# Side-chain substitutions at the interface of a nanobody and a bacterial CRISPR-associated protein

The target is a bacterial CRISPR-associated protein: MTTWFISRHPGAIEWIKKQNIHIDRFVQHLDVDLIQKDDIVIGTLPVHMAAEVCEKGAKFYFLSINMNFEQRGKELTVEDLIAQGCRIVPYYVEQL

The starting nanobody, numbered sequentially like the target: QVQLVESGGGLVQAGGSLRLSCTASGRTFSRLSMAWFRQAPGKERDRVSAIMSDGFLTWYHDSVKGRFTISRDNAKNTVYLQMNSLKPEDTAVYYCAAGRGFATTTESDFDYWGQGTQVTVSS

Folding the sequences together gives this model.
């Protein structure tokens, strides 16, 4: 079982490290071919890739970040993420 | 609105076991992350364990890892804390808490709290 964190945002990486959750791999892009059954995948993914992750029997946790208009497109700090409400939420995604 | 009611506390000898239960009222239990906190006399309340709404992702404080097990039964709207190999230092009021997702490790992430159940471990 491998726990993956997918993000290109350094602030999100710092934030997840402070959540007392063990992460095996930090990557900017997920190679879905490396995902195995019972793996944990945390972050943001295109919906079709999240569906592939779930089809393989891995668990997907969406990284939810609450931002205002002035912060969109800017690099977020750990303090910004805490202030804006950052959390992980489990989803199951399936292509119909 | 969610109400949380803890049970299963009591007096136990060191090395013994207790199982705490927390039953939630409301239809949103399956979307809530659940946690157990404890507060010893003269100390701040501290997170003991947590379980994500899907029942899969869990967390334990290092002082209880390997001795305590959190679990949930969404059909019964209930979360459990199985406490084994109890030590006098585990003596505290144990609180059940609920919130949405894993936001942080602090009390501010949890919107709903029970009234607490006393656990006393005698040496």
């Amino acid at each position: 079982m491998t726990t993956w964190f997918i993000s290109r945002h350094p602030g999100a990486i710092e934030w997840i490290k402070k959540q007392n959750i063990h992460i095996d791999r930090f990557v900017q892009h997920l190679d879905v071919d490396l995902i195995q059954k019972d793996d944990i995948v945390i972050g943001t993914l295109p919906v079709h890739m999240a569906a592939e992750v779930c089809e393989k029997g891995a668990k997907f946790y969406f990284l939810s970040i609450n931002m205002n208009f002035e912060q969109r497109g800017k690099e977020l700090t750990v303090e910004d993420l805490i202030a804006q409400g950052c959390r992980i939420v489990p989803y199951y995604v399936e292509q119909l | 609105q969610v109400q949380l009611v803890e049970s299963g506390g009591g007096l136990v000898q060191a090395g013994g076991s207790l199982r705490l239960s927390c039953t939630a009222s409301g239809r949103t239990f399956s979307r809530l992350s659940m946690a157990w906190f404890r507060q010893a006399p003269g100390k701040e309340r501290d997170r003991v364990s947590a379980i994500m709404s899907d029942g899969f992702l869990t967390w334990y404080h290092d002082s209880v890892k390997g001795r305590f097990t959190i679990s949930r039964d969404n059909a019964k709207n209930t979360v459990y804390l199985q406490m084994n190999s109890l030590k006098p230092e585990d003596t505290a009021v144990y609180y059940c808490a609920a919130g949405r997702g894993f936001a942080t490790t602090t009390e501010s992430d949890f919107d709903y709290w029970g009234q607490g159940t006393q656990v006393t471990v005698s040496s």

All structures and binding effects described here are model predictions, not experimental findings.

## CDR2 and CDR3 along the target's strands

The first mutant combines Ser53 to Leu and Phe56 to Ile in CDR2 with Gly101 to Ser and Phe102 to Val in CDR3. The predicted verdict on binding is unfavorable relative to the starting design. Originally, Phe56 rests against the target's Ile40 and Lys59, while Phe102 meets its Ile21 and Ile88 and hydrogen-bonds to Ile88, backbone to backbone. Ser53 and Gly101 only graze the target. The mutant cannot be placed reliably. Losing aromatic surface may contribute, but no substitution can be singled out.

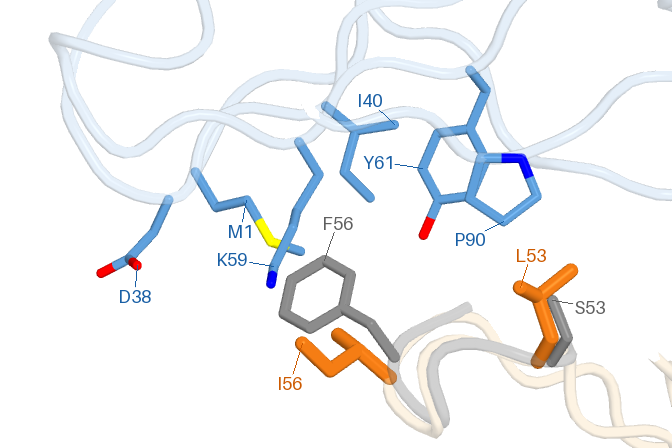
Phe56 to Ile and Ser53 to Leu, laid onto the earlier pose near target Ile40, Lys59, Tyr61 and Pro90, with old side chains gray, new ones orange and target residues blue. Dashes in these pictures mark polar contacts in a single prediction; the text follows the consensus of the predictions, so the two can differ.

With Ser53 to His, Gly101 to Ala, Ala103 to Leu and Thr105 to Asp, predicted recognition of the target improves. His53 now lies against the target's Pro90, and Ala101 against its Arg87. Where Ala103 made only glancing contact, leucine reaches the target's Trp15, Gln19, Ile21 and Ile88, plausibly filling a largely hydrophobic space between helix and strand. Asp105 gives up threonine's contact with target Gln19 and only brushes Ile82. Elsewhere, the binder's Asp54 gains a salt bridge to target Lys59. All four substitutions are carried forward in what becomes the current lead.

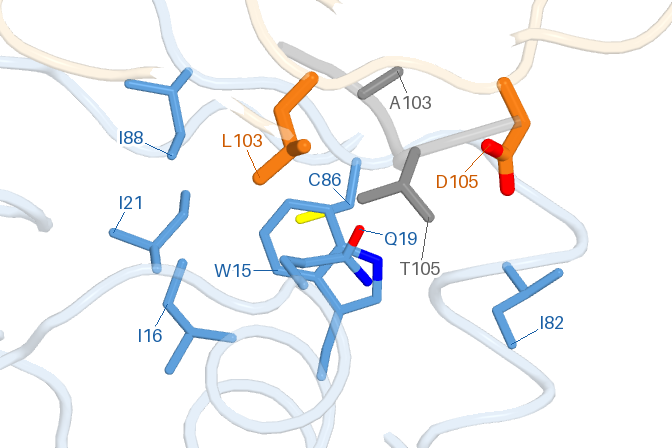
Ala103 to Leu and Thr105 to Asp, with target Trp15, Gln19, Ile21, Ile82 and Ile88.

The mutant bearing Leu57 to Val and Ala101 to Gly shows much poorer predicted binding. In the current lead, Leu57 touches the target's Tyr61 and Ala101 its Arg87. Both replacements are smaller and may fall short of these strand residues, although no dependable model of the complex emerges to confirm this.

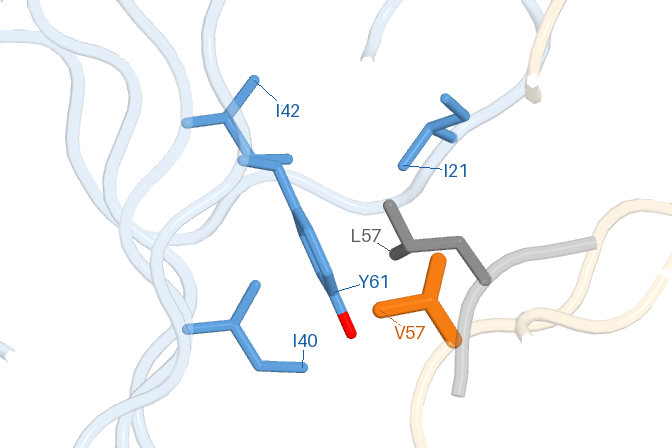
Leu57 to Val, with target Ile21, Ile40, Ile42 and Tyr61.

## Around the target's Lys59 and Arg87

With Asp54 to Leu alone, the nanobody is expected to associate less readily than the current lead. The aspartate forms a salt bridge with the target's Lys59 and a hydrogen bond with its Tyr61. Leucine is similar in size but can do neither, which probably explains the decline. The mutant's position on the target is uncertain.

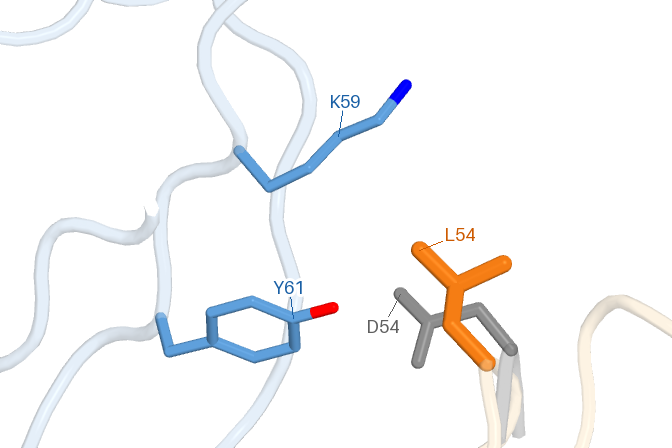
Asp54 to Leu, with target Lys59 and Tyr61.

For Leu57 to Tyr, Leu103 to Asn, Thr106 to Ser and Asp109 to Asn together, the predicted result is far weaker binding. These substitutions put a bulky ring beside the target's Tyr61, turn the hydrophobic residue facing its Trp15 and Ile88 into a polar one, and remove the charge with which Asp109 pairs with its Arg87. Thr106 has no persistent contact to lose. Without a reliable pose, the cost cannot be apportioned.

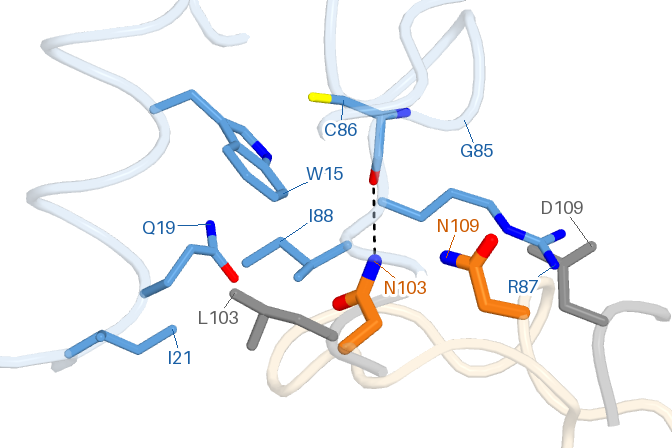
Leu103 to Asn and Asp109 to Asn, with target Trp15, Gln19, Ile21, Arg87 and Ile88.

The mutant with Ala101 to Leu and Leu103 to Val behaves computationally as a severely compromised binder. Leucine may crowd the target's Arg87, against which alanine fits, while the shorter valine may fail to span the space between its Trp15 and Ile88. Both explanations are tentative, since the mutant finds no well-defined placement.

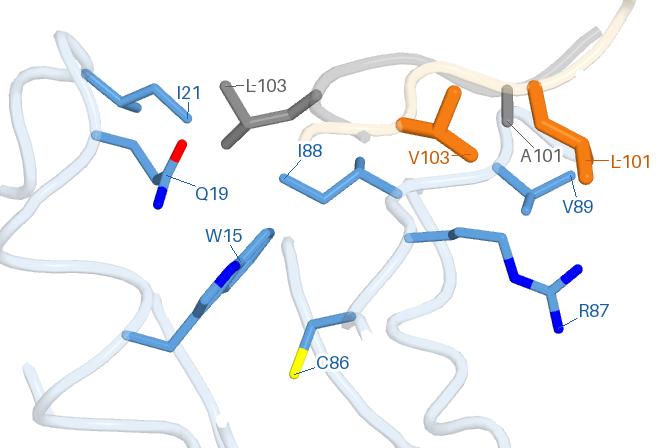
Leu103 to Val and Ala101 to Leu, with target Trp15, Gln19, Ile21, Arg87 and Ile88.

## CDR1 and the approach to the target's Tyr61

For Ser33 to Gly in CDR1, the predicted verdict is neutral. Neither residue makes lasting contact with the target. Elsewhere, the binder's Leu103 gains a backbone hydrogen bond to target Ile88, and Asp54 loses its hydrogen bond to target Tyr61. The substitution is not retained.

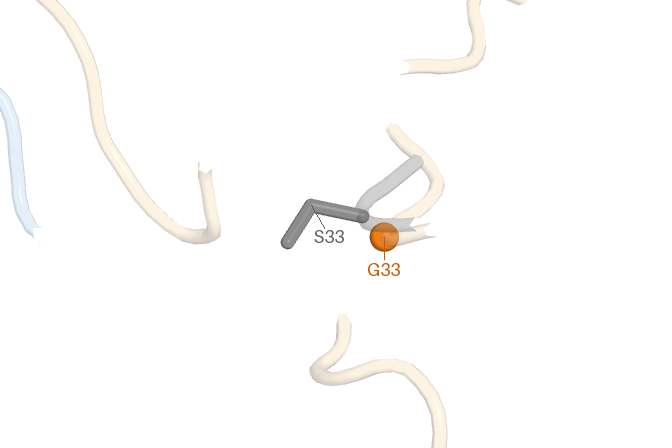
Ser33 to Gly, with no target residue near enough to be drawn.

In the mutant carrying His53 to Asn and Asp54 to Tyr, modelled recognition is poorer than in the current lead. Asn53 trades histidine's contact with the target's Pro90 for a hydrogen bond to its Tyr61. Tyr54 lies against target Lys59 and Tyr61, but lacks the aspartate's salt bridge and hydrogen bond. As with leucine at position 54, nonpolar contact seems a poor replacement for charge, though the loss of His53 may also count.

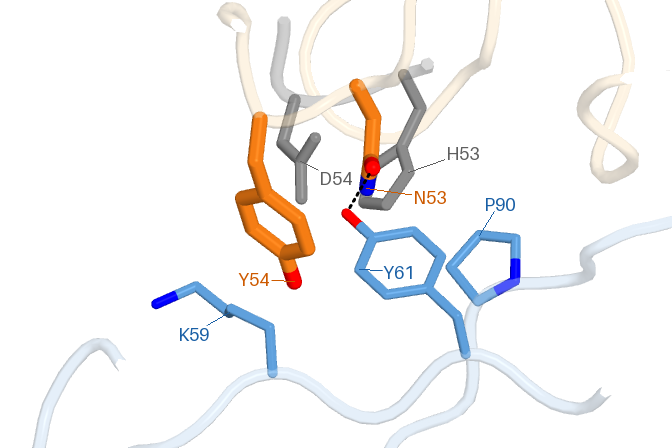
Asp54 to Tyr and His53 to Asn, with target Lys59, Tyr61 and Pro90.

The mutant with Phe56 to Ser and Phe110 to Tyr shows better predicted binding. Phe56 had leaned on the target's Lys59, whereas the small serine hydrogen-bonds to its Tyr61 as Asp54 relinquishes its own bond to that residue. Position 110 stays clear of the target before and after. The binder's Leu103 loses touch with target Ile21 but gains a backbone hydrogen bond to Ile88. Ser56 is the more obvious explanation, although it is not tested alone. Both substitutions enter the current lead.

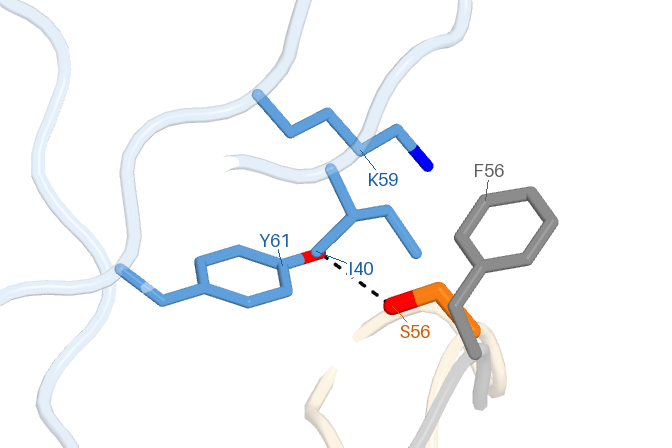
Phe56 to Ser, with target Ile40, Lys59 and Tyr61.

With Asp54 to Asn and Leu103 to Met, the nanobody is predicted to associate far less readily. Asn54 hydrogen-bonds to the target's Tyr61 but cannot keep the salt bridge to Lys59. Met103 preserves leucine's contacts with target Trp15, Gln19 and Ile88 and adds Ile21, yet the backbone hydrogen bond to Ile88 disappears. Either loss could matter, and the first agrees with the other replacements of Asp54.

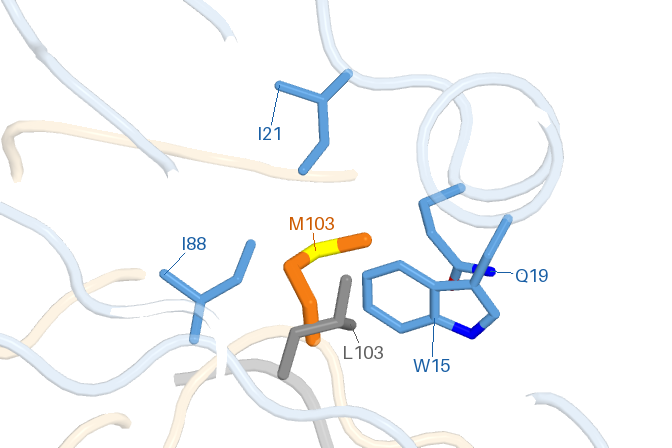
Leu103 to Met, with target Trp15, Gln19, Ile21 and Ile88.

## CDR2 against the target's strands

For Leu57 to Tyr on its own, the computed result is much poorer binding. Leucine rests against the target's Tyr61, close to its Ile40 and Ile42, and the tyrosine mutant has no trustworthy pose. A broad, rigid ring with a hydroxyl probably fits this hydrophobic patch badly. The same substitution could therefore account for much of the decline in the earlier mutant that contained it.

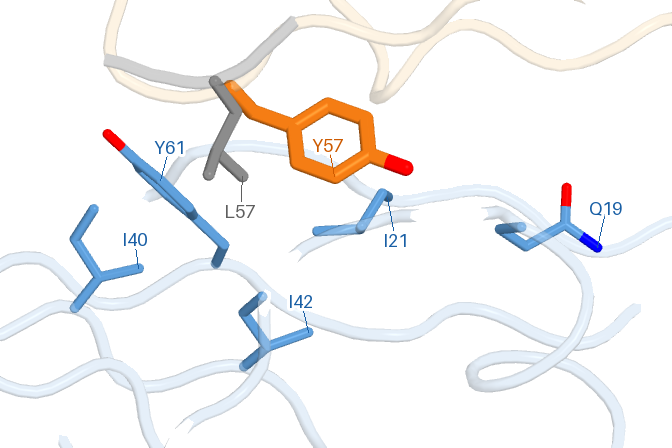
Leu57 to Tyr, laid onto the earlier pose near target Ile21, Ile40, Ile42 and Tyr61.

The Asp54 to Glu mutant behaves in the model as a badly compromised binder. Glutamate keeps the charge that pairs with the target's Lys59 and adds just one methylene, yet the complex is no longer modelled with confidence. Charge alone thus seems insufficient, and the position probably needs aspartate's short reach as well.

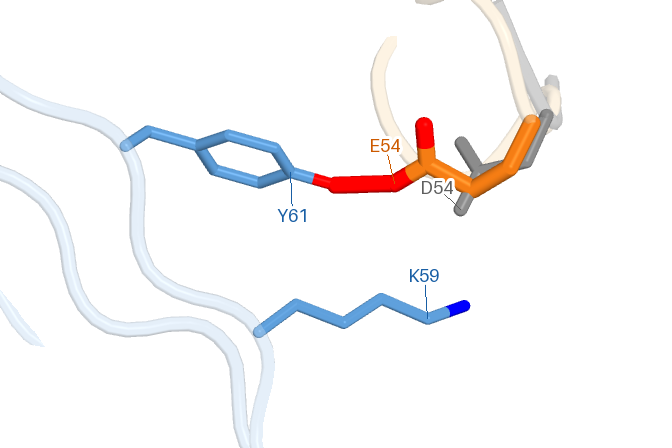
Asp54 to Glu, with target Lys59 and Tyr61.

For Met52 to Ser, the predicted verdict is favorable. Methionine lies against the target's Tyr61 and Pro90. Serine gives up Pro90 but stays against Tyr61 and hydrogen-bonds to it, suggesting that a small hydroxyl suits this tyrosine. CDR3 contacts also shift: Asp105 gains contact with target Trp15 and a backbone hydrogen bond to Cys86, Leu103 exchanges target Trp15 for Ile21, and Phe102 loses its side-chain contact with target Ile88. The benefit may therefore be partly indirect. Ser52 joins the current lead.

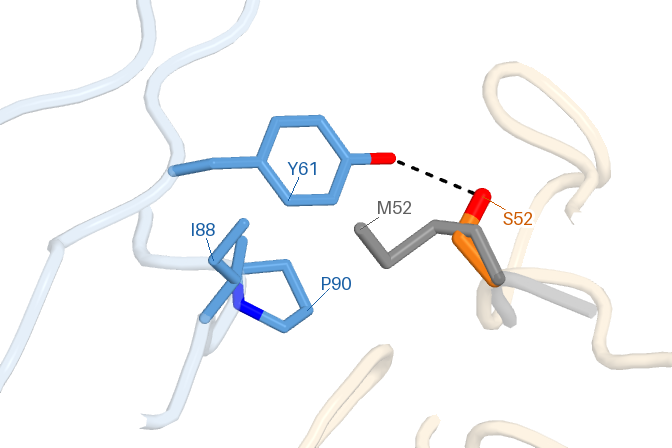
Met52 to Ser, with target Tyr61, Ile88 and Pro90.

With Ser52 to Arg and Ser56 to Lys, predicted recognition is far poorer. Both serines hydrogen-bond to the target's Tyr61. Their long, positively charged replacements may crowd that residue and be repelled by the nearby target Lys59, but no reliable pose is available to show this.

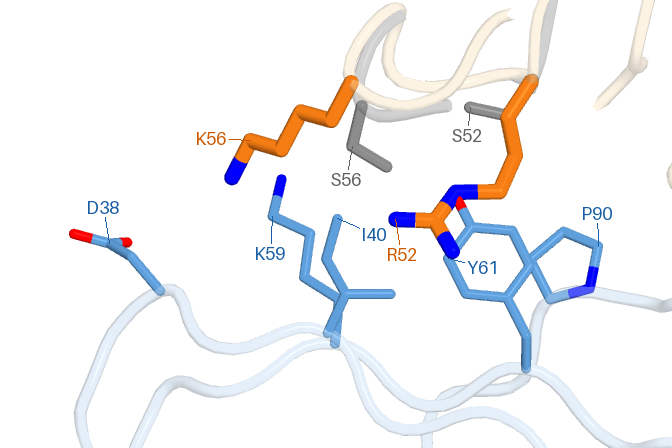
Ser52 to Arg and Ser56 to Lys, laid onto the earlier pose near target Asp38, Ile40, Lys59, Tyr61 and Pro90.

## CDR3 at the target's Gly85 to Pro90 segment

The mutant combining Ser52 to Met, His53 to Ser, Leu103 to Ala and Asp105 to Thr shows much poorer predicted binding. All four are reversions to starting residues. In the current lead, Ser52 bonds to the target's Tyr61, His53 covers its Pro90, and Leu103 meets its Gln19, Ile21 and Ile88. Asp105 hydrogen-bonds to target Trp15 and to the backbone of Cys86. The mutant cannot be positioned reliably, which supports the value of these residues as a group.

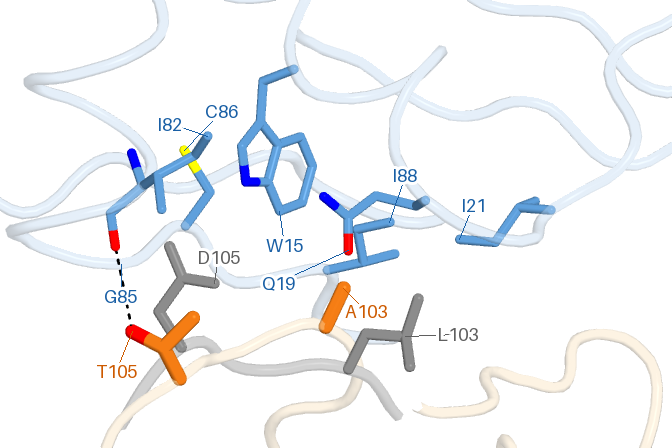
Leu103 to Ala and Asp105 to Thr, with target Trp15, Gln19, Ile21, Gly85, Cys86 and Ile88.

With Leu57 to Met, Arg100 to Val and Thr106 to Trp, the nanobody is expected to associate more readily than the current lead. Met57 keeps leucine's contacts with the target's Ile40 and Tyr61 and extends to Ile42, perhaps because a slender, flexible chain fits where tyrosine does not. Arg100 only skimmed target Val89 and Pro90, whereas valine settles against Val89. It also removes a positive charge that lay near target Arg87 in the starting design. Trp106 spreads over target Gly85, Cys86 and Arg87, a stretch that threonine hardly reached. The binder's Trp59 also gains contact with target Ile21. All three substitutions are kept, their individual shares unresolved.

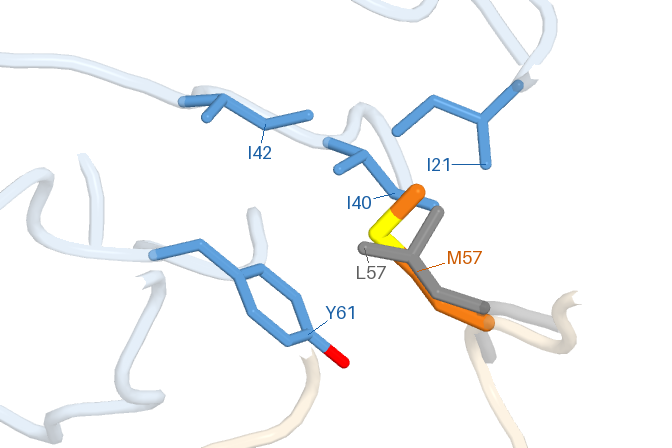
Leu57 to Met, with target Ile21, Ile40, Ile42 and Tyr61.

## The interface as a whole

This last mutant is the best design overall, with a confidently modelled interface and far better predicted binding than the starting nanobody.

Its sequence is: QVQLVESGGGLVQAGGSLRLSCTASGRTFSRLSMAWFRQAPGKERDRVSAISHDGSMTWYHDSVKGRFTISRDNAKNTVYLQMNSLKPEDTAVYYCAAGVAFLTDWESDYDYWGQGTQVTVSS

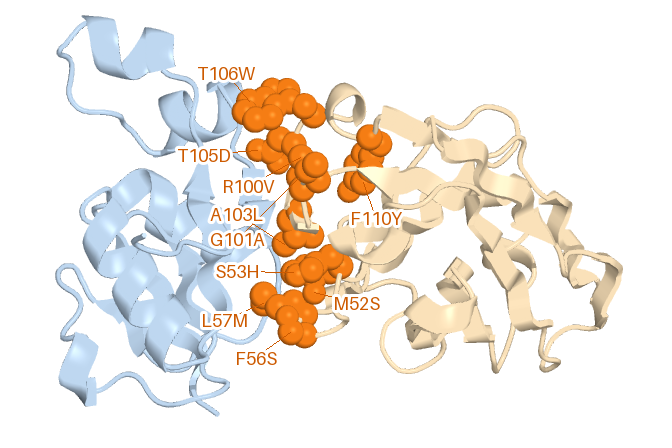
The final complex, with the target pale blue, the binder pale orange and side chains that differ from the start as orange spheres.

In CDR2, the predictions favor small hydroxyl side chains at positions 52 and 56 to hydrogen-bond with the target's Tyr61, histidine at 53 against its Pro90, and specifically aspartate at 54 opposite its Lys59. Position 57 suits leucine or methionine on the patch formed by target Ile40, Ile42 and Tyr61.

In CDR3, they favor Phe102 and Leu103, whose backbones pair with the target's Ile88 while the leucine side chain reaches its Gln19 and Ile21. The best design also places Val100 on target Val89, Asp105 by Trp15 and Cys86, Trp106 across Gly85 to Arg87, and Asp109 in a salt bridge with Arg87. These preferences are less certain, because none is tested singly.

The predictions argue most directly against tyrosine at binder position 57 and against neutralizing or lengthening Asp54. On the evidence of combined substitutions, they also disfavor long basic side chains at 52 and 56, and smaller or polar ones at 103.